# Side-chain requirements for a nanobody against FliT

The helical surface of the flagellar protein FliT from Betaproteobacteria poses a mixed chemical problem. Leucine, methionine and glycine lie close to charged residues, so a binder has to cover nonpolar surface while leaving polar groups either a partner or access to water. The variants below explore this problem with a 116-residue nanobody. All structures and effects on binding are computed predictions, plausible but not measured.

Target sequence: MNPLSLYESMNALSAQMVEAATACDWDRLTLLEKDCAGLVGMLDARDEPTLLTDAERTRKADLIRRILADDAEVRRHAEPWMAQVKLFLGGGARERTVRRAYGAHSGQ

Starting nanobody sequence: QLQLVESGGGLVQAGGSMRLSCAASGSITDKVMGWHRQAPGKQRELVAAIMTLVIIYDDSVKGRFTISRDNTKNTVYLQMNSLKVEDTAVYYCARIDVYGGIRTYWGQGTQVTVSS

Modelled complex:
């Protein structure tokens, strides 16, 4: 298989990873990351160097840029969530806020 | 030890169909499985892979070949339709483990010969 096809598949997965991260679908994001690792494994399992045309090299470079941009976008969504979790674990303020809201809903 | 055993190869007329099977000695659930082929005088190349969410095919076989799996039988299949003489090769089943490093397990291969 032309390695360009593997990079195209990786870009399709990275776009789906952005969608999953935006939707906070962390279970789906985990499966997508596993499949990306599988694609890397397929690139490593190839037993020949591949000669790419100039057009193919340009397309590969473009795909790599898109994959890296998607990775950065995924991190932008995950970092605020991780920061919020860290604050919750460190302070308990969120628990107090939730308890107050819960009491209001139960019709005091 | 993980073992991969291919079957279903043989001689087939151009335009014909053939189904390859790969029986694994262990679970293939959530594993990256694939079919590779090596034609005479050429390097081994990926034909198709089936992963947890994604299936990929080499451009030369898209629309003609279908990879599938039956996790209850620990078996991966390659349905090959509209076979061409250039599909003649030894076909190998592969499993790629990605936990703790990348490792590929190979079967012994099955010969597919497409005659004109």
């Amino acid at each position: 298989m032309n390695p360009l096809s593997l990079y195209e598949s990786m870009n399709a997965l990275s776009a789906q990873m952005v969608e999953a991260a935006t939707a906070c679908d962390w279970d789906r994001l985990t499966l997508l990351e596993k499949d990306c690792a599988g694609l890397v494994g397929m690139l490593d399992a190839r037993d020949e160097p591949t000669l790419l045309t100039d057009a193919e090299r340009t397309r590969k470079a473009d795909l790599i840029r898109r994959i890296l941009a998607d990775d950065a976008e995924v991190r932008r969504h995950a970092e605020p969530w991780m920061a919020q979790v860290k604050l919750f674990l460190g302070g308990g303020a969120r628990e107090r806020t939730v308890r107050r809201a819960y009491g209001a809903h139960s019709g005091q | 030890q993980l073992q991969l055993v291919e079957s279903g190869g043989g001689l087939v007329q151009a335009g014909g169909s053939m189904r390859l099977s790969c029986a694994a000695s262990g679970s293939i659930t959530d594993k990256v499985m694939g079919w590779h082929r090596q034609a005479p005088g050429k390097q081994r190349e990926l034909v198709a892979a089936i992963m947890t969410l994604v299936i990929i095919y080499d451009d030369s076989v898209k629309g003609r070949f279908t990879i599938s799996r039956d996790n209850t039988k620990n078996t991966v299949y390659l349905q090959m339709n509209s076979l061409k003489v250039e599909d003649t090769a030894v076909y190998y089943c592969a499993r790629i483990d990605v936990y703790g490093g990348i490792r590929t397990y190979w079967g012994q291969g099955t010969q597919v010969t497409v005659s004109s």

Numbering is sequential along each chain and follows no antibody scheme. Every replacement is in the binder and is made on the best design so far.

## 1. Asp58 to Tyr and Tyr99 to Gln

Asp58 in CDR2 rests against target Met1, while Tyr99 in CDR3 lies against target Lys34 and hydrogen-bonds to it. In the double variant, predicted recognition of the target is poorer than in the starting design, which is retained. No reliable bound arrangement emerges, and the loss cannot be assigned to either replacement.

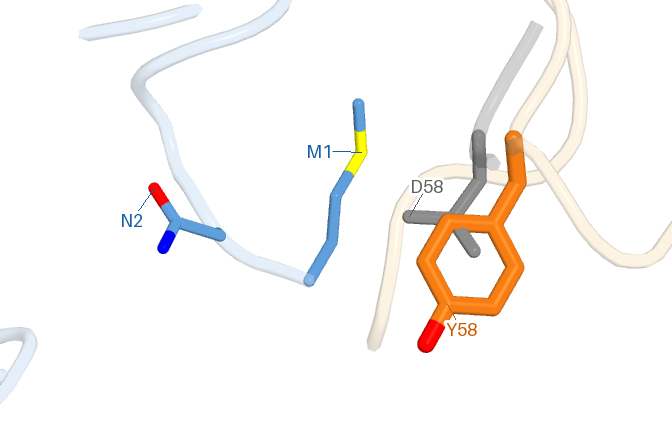
Asp58 to Tyr beside target Met1 and Asn2, with the old side chain in gray, the new one in orange and target residues in blue. Here and below, any dashes link polar atoms that lie close in one sampled model; only those that persist from model to model count as bonds in the text.

## 2. Val54 to Trp

Val54 in CDR2 touches target Leu13, and its backbone hydrogen-bonds to target Asp35. Predicted binding after this replacement is greatly reduced, so valine stays. The variant cannot be placed with confidence, but a reasonable inference is that the indole is too large for the space beside the target helices.

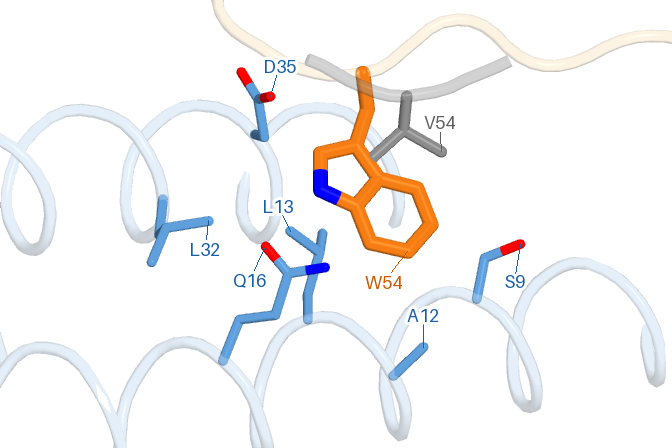
Val54 to Trp near target Ser9, Leu13, Leu32 and Asp35.

## 3. Thr52 to Tyr

Thr52 in CDR2 hydrogen-bonds to target Asp35 through both backbone and side chain. For Thr52 to Tyr, computed binding is much lower, and threonine is kept. The resulting geometry is uncertain. A long aromatic side chain may prevent the loop backbone from approaching the carboxylate.

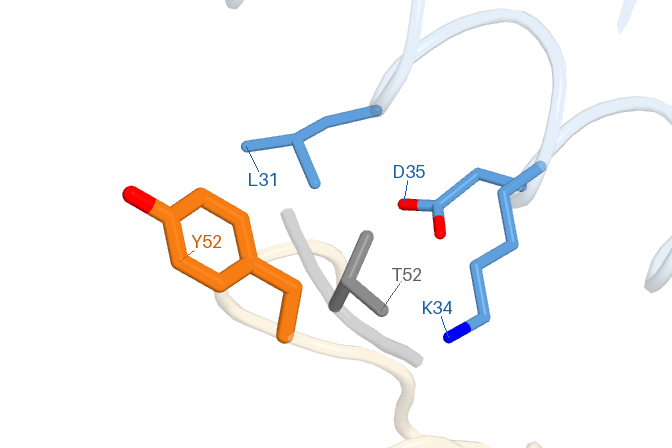
Thr52 to Tyr, laid onto the earlier design's pose, with target Leu31, Lys34 and Asp35.

## 4. Leu53 to Tyr

Leu53 in CDR2 covers target Leu31 and Leu32, with its backbone bonded to target Asp35. Relative to the starting design, Leu53 to Tyr makes the nanobody a better predicted binder and is carried forward.

Tyrosine preserves these contacts, and its broad ring probably covers the leucines more fully. Binder Asp30 and Thr52 now reach target Leu31, although some contacts elsewhere are lost, including the side-chain hydrogen bond of Thr52.

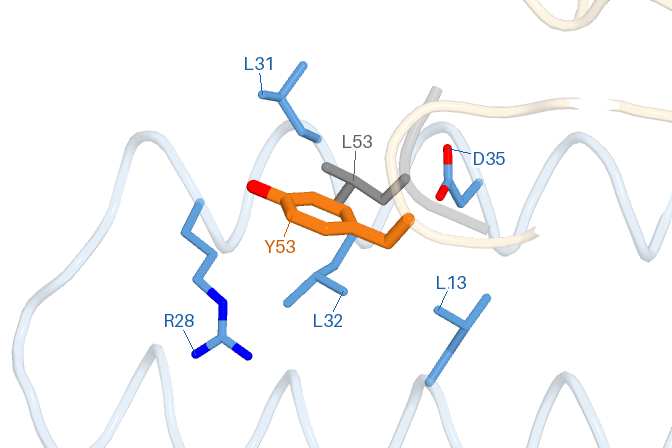
Leu53 to Tyr among target Arg28, Leu31, Leu32 and Asp35.

## 5. Tyr53 to Asp and Tyr57 to Met

Tyr53 lies on target Leu31 and Leu32, whereas Tyr57, also in CDR2, only grazes target Met1. In this variant, modelled recognition is far poorer than in the best design so far, and both tyrosines stay. No dependable complex is obtained. A carboxylate would plausibly suit neither the leucines nor nearby target Asp35, though the replacements are not separated here.

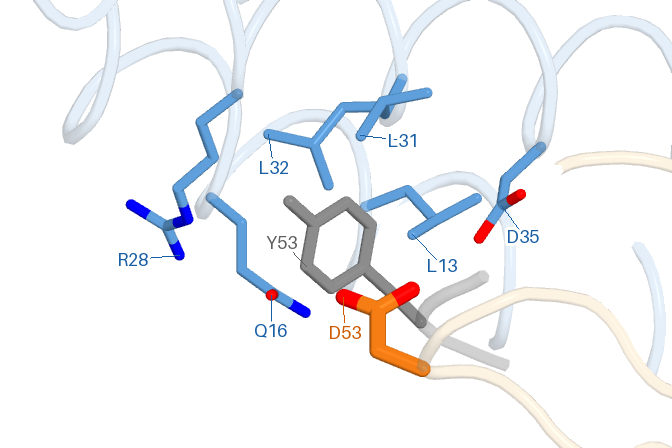
Tyr53 to Asp, laid onto the earlier design's pose, with target Arg28, Leu31, Leu32 and Asp35.

## 6. Tyr99 to Asp

In the best design so far, Tyr99 has no persistent contact with the target. Predicted binding after its replacement by aspartate is essentially unchanged, and the variant is not adopted. Asp99 forms a salt bridge with target Lys34, but such a pair may do little more than repay the cost of shedding water.

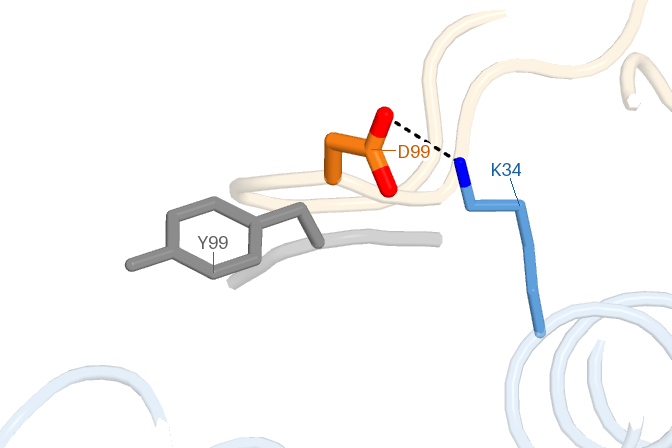
Tyr99 to Asp beside target Lys34.

## 7. Asp58 to Asn and Val98 to Leu

Asp58 contacts target Met1, and Val98 in CDR3 sits against target Ala37. For this pair, expected binding is much lower, and neither replacement is kept. Leucine may crowd the target helix, but without a trustworthy structure an effect of removing the charge at position 58 is also possible.

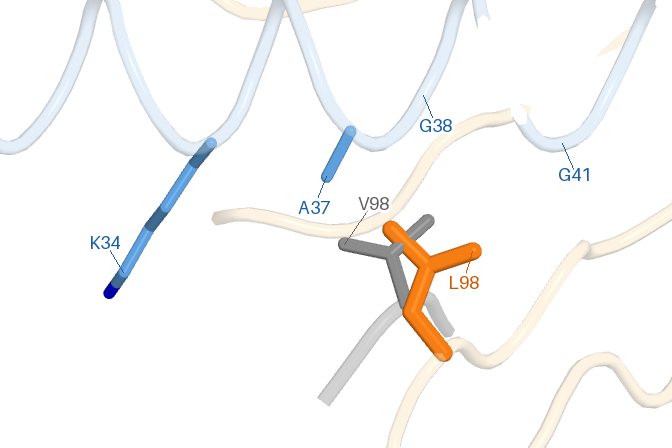
Val98 to Leu near target Lys34, Ala37, Gly38 and Gly41.

## 8. Thr52 to Asn and Asp58 to Ile

Thr52 touches target Leu31 and bonds through its backbone to target Asp35, while Asp58 meets target Met1. Relative to the best design so far, these replacements give a roughly equivalent predicted binder and are not retained.

Asn52 adds a side-chain hydrogen bond to target Asp35, and Ile58 keeps the methionine contact. Unless opposing effects cancel, position 52 accepts another compact polar residue and position 58 does not require a charge.

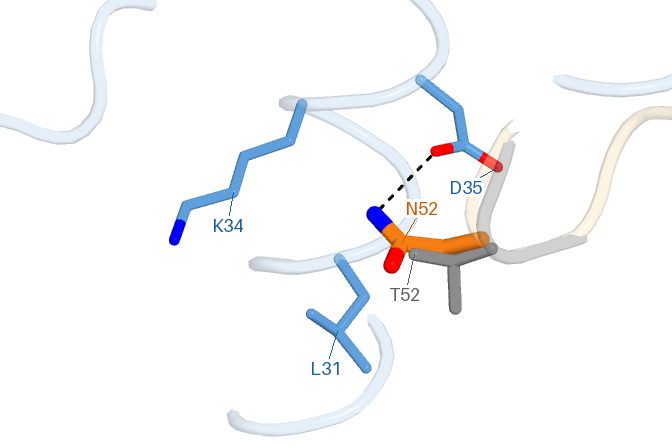
Thr52 to Asn with target Leu31, Lys34 and Asp35.

## 9. Val54 to Asp and Val98 to Ala

These valines contact target Leu13 and Ala37, respectively. In the double variant, predicted recognition is improved over the best design so far, and both replacements are carried forward.

Asp54 hydrogen-bonds to target Ser9, and Ala98 still reaches target Ala37. The new polar bond may help, although its contribution is not isolated. Position 54 appears to tolerate polarity more readily than the bulk of tryptophan.

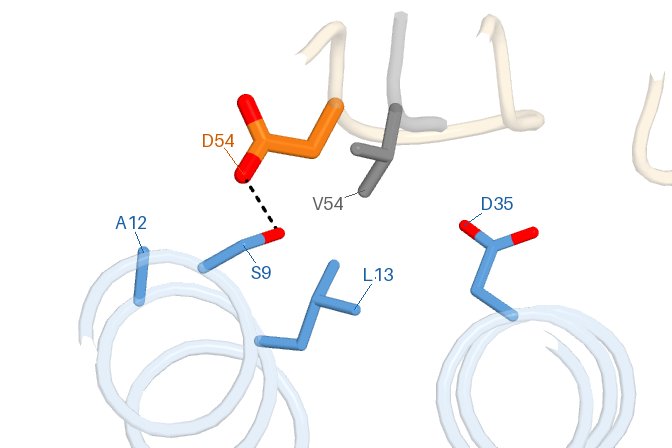
Val54 to Asp near target Ser9, Ala12, Leu13 and Asp35.

## 10. Val32 to Thr and Ile96 to Leu

Val32 in CDR1 lies over target Gly38, and Ile96 in CDR3 meets target Met42. Computed binding after these replacements is sharply reduced, so both are discarded. The bound arrangement is unresolved. Because glycine allows close approach to a helix, even an added hydroxyl or a shifted branch point could spoil the fit here.

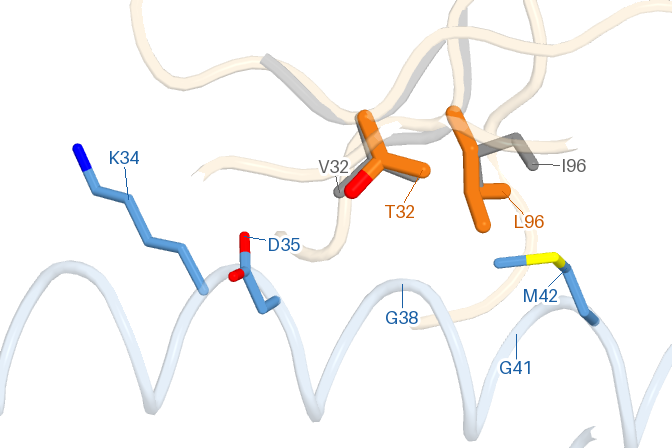
Val32 to Thr and Ile96 to Leu, laid onto the earlier design's pose, with target Gly38, Gly41 and Met42.

## 11. Ile56 to Val, Ala98 to Val and Tyr99 to Asp

Ile56 in CDR2 touches target Met1 and Met42, Ala98 touches target Ala37, and Tyr99 again hydrogen-bonds to target Lys34. For this combination, predicted binding is higher, and all three replacements are adopted.

Val98 spans target Lys34 and Ala37. Val56 only brushes the target's N-terminal region, and Asp99 makes marginal contact with the lysine. Fuller packing at position 98 may contribute, but the contacts do not clearly explain the gain.

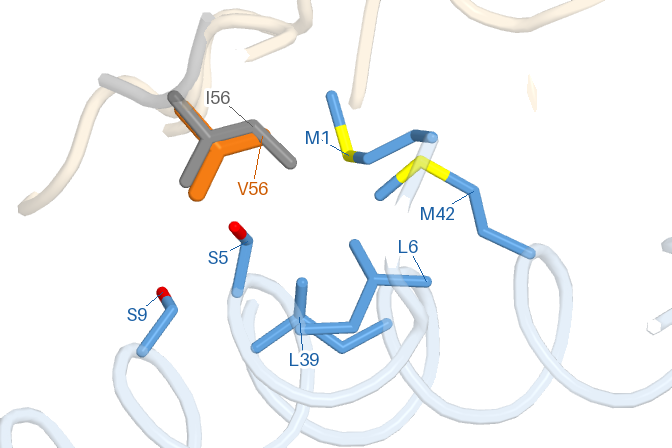
Ile56 to Val among target Met1, Ser5, Leu6, Leu39 and Met42.

## 12. Met51 to Gly and Asp54 to Val

Met51 in CDR2 lies against target Asp35 and Leu39, while Asp54 bonds to target Ser9 and touches target Leu13. Relative to the best design so far, the pair makes the nanobody a better predicted binder and is carried forward.

Gly51 scarcely meets the target, but Val54 now contacts target Leu13, Asp35 and Leu39, and binder Asp30 gains a salt bridge with target Lys34. Removing the methionine may let neighbouring residues settle closer, although neither replacement can be credited alone.

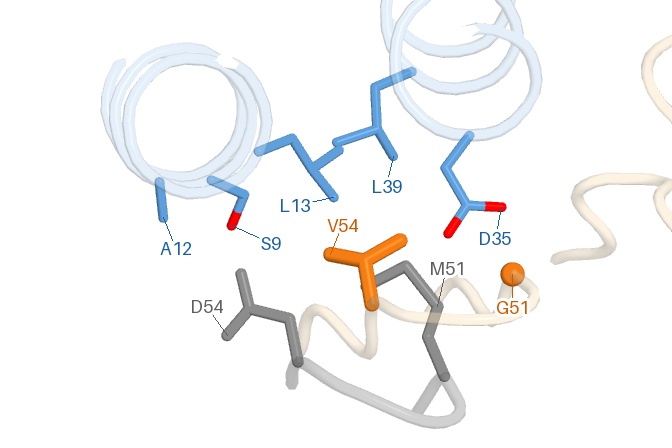
Asp54 to Val and Met51 to Gly with target Ser9, Leu13, Asp35 and Leu39.

## 13. Ala49 to Leu

Ala49 in CDR2 contacts target Met42. In the leucine variant, modelled recognition is poorer than in the best design so far, so alanine stays. Leu49 reaches target Leu39 instead, while binder Val32 loses target Met42 and framework Gln43 loses target Asp47 and Glu48. The larger side chain probably pushes this part of the interface out of register.

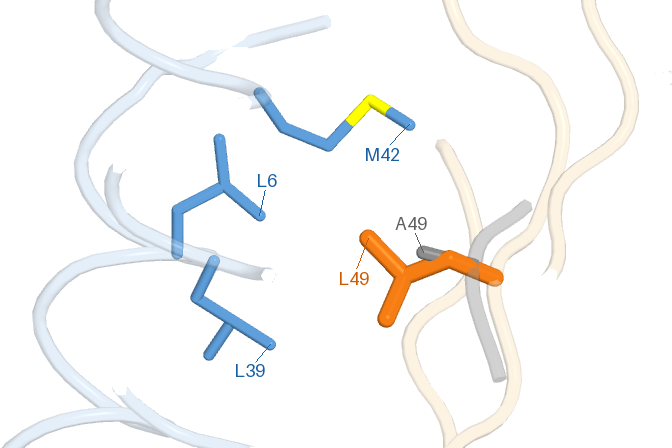
Ala49 to Leu near target Leu6, Leu39 and Met42.

## 14. Tyr53 to Leu and Ile102 to Gly

Tyr53 now covers target Arg28, Leu31 and Leu32, and Ile102 in CDR3 covers target Val40 and Gly41. Predicted binding after these replacements is greatly reduced, and neither is kept.

Leu53 no longer reaches the arginine, Gly102 makes no lasting contact, and the salt bridge from binder Asp30 disappears. Trial 4 suggests that losing the tyrosine is costly, and uncovering the helix at position 102 probably adds to the loss.

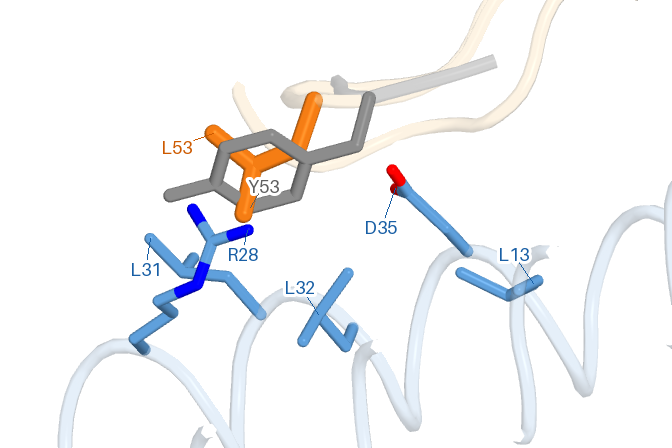
Tyr53 to Leu with target Arg28, Leu31, Leu32 and Asp35.

## 15. Tyr57 to Gln

Tyr57 makes only glancing contact with target Met1. For Tyr57 to Gln, computed binding is about steady, and tyrosine is retained. Glutamine is just as peripheral, which suggests that this side chain contributes little to the interface.

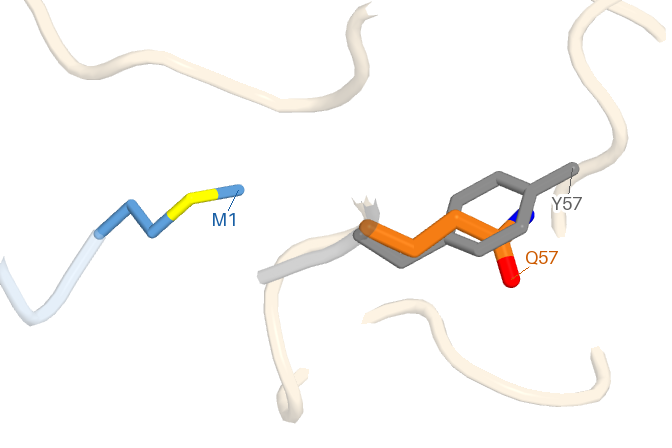
Tyr57 to Gln beside target Met1.

## 16. Val32 to Leu, Tyr53 to Gln and Tyr57 to Glu

Val32 contacts target Asp35, Gly38 and Met42; Tyr53 covers target Arg28, Leu31 and Leu32; and Tyr57 skims target Met1. Relative to the best design so far, these replacements give a far poorer predicted binder and are rejected.

Leu32 exchanges target Asp35 for Leu39, Gln53 loses the arginine, and Glu57 stays peripheral. Binder Val54, Val56 and Trp106 also lose contacts. Extra bulk at position 32 and the missing ring at 53 are both plausible causes.

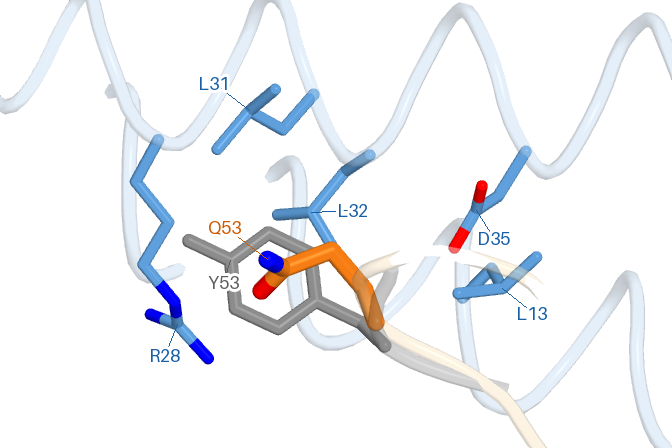
Tyr53 to Gln with target Arg28, Leu31, Leu32 and Asp35.

## The final design and what the target favors

The best design overall comes from trial 12 and is predicted to bind far better than the start. It differs by Met51 to Gly, Leu53 to Tyr, Ile56 to Val and Tyr99 to Asp, and its interface is modelled with confidence.

Final nanobody sequence: QLQLVESGGGLVQAGGSMRLSCAASGSITDKVMGWHRQAPGKQRELVAAIGTYVIVYDDSVKGRFTISRDNTKNTVYLQMNSLKVEDTAVYYCARIDVDGGIRTYWGQGTQVTVSS

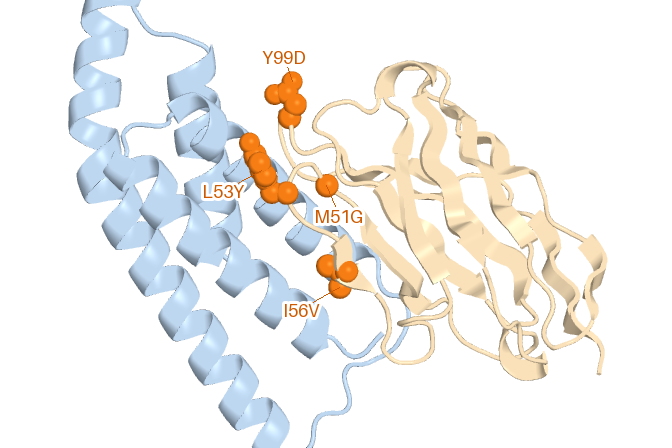
The final complex, with the target in pale blue, the binder in pale orange and side chains that differ from the start as orange spheres.

The predictions favor a CDR2 whose backbone at positions 52 and 53 hydrogen-bonds to target Asp35. Position 52 suits a compact polar residue, and position 53 suits tyrosine over target Arg28, Leu31 and Leu32, the only gain isolated by a single replacement. Modest side chains fit at 54 and 56, with valine at both favored alongside glycine at 51.

Along target Ala37 to Met42, the modelled interface rests on closely fitted aliphatic residues: binder Val32, Ala49, Ile96, Val98 and Ile102, supported by framework Leu46. Binder Asp30 and Arg44 pair with target Lys34 and Asp47, while binder positions 57 and 99 appear more permissive.

The predictions argue against large aromatics at binder positions 52 and 54 and against leucine at 49. More tentatively, since the evidence comes from combined replacements, they disfavor aspartate or glutamine at 53, leucine at 98, glycine at 102, and even conservative changes at 32 and 96.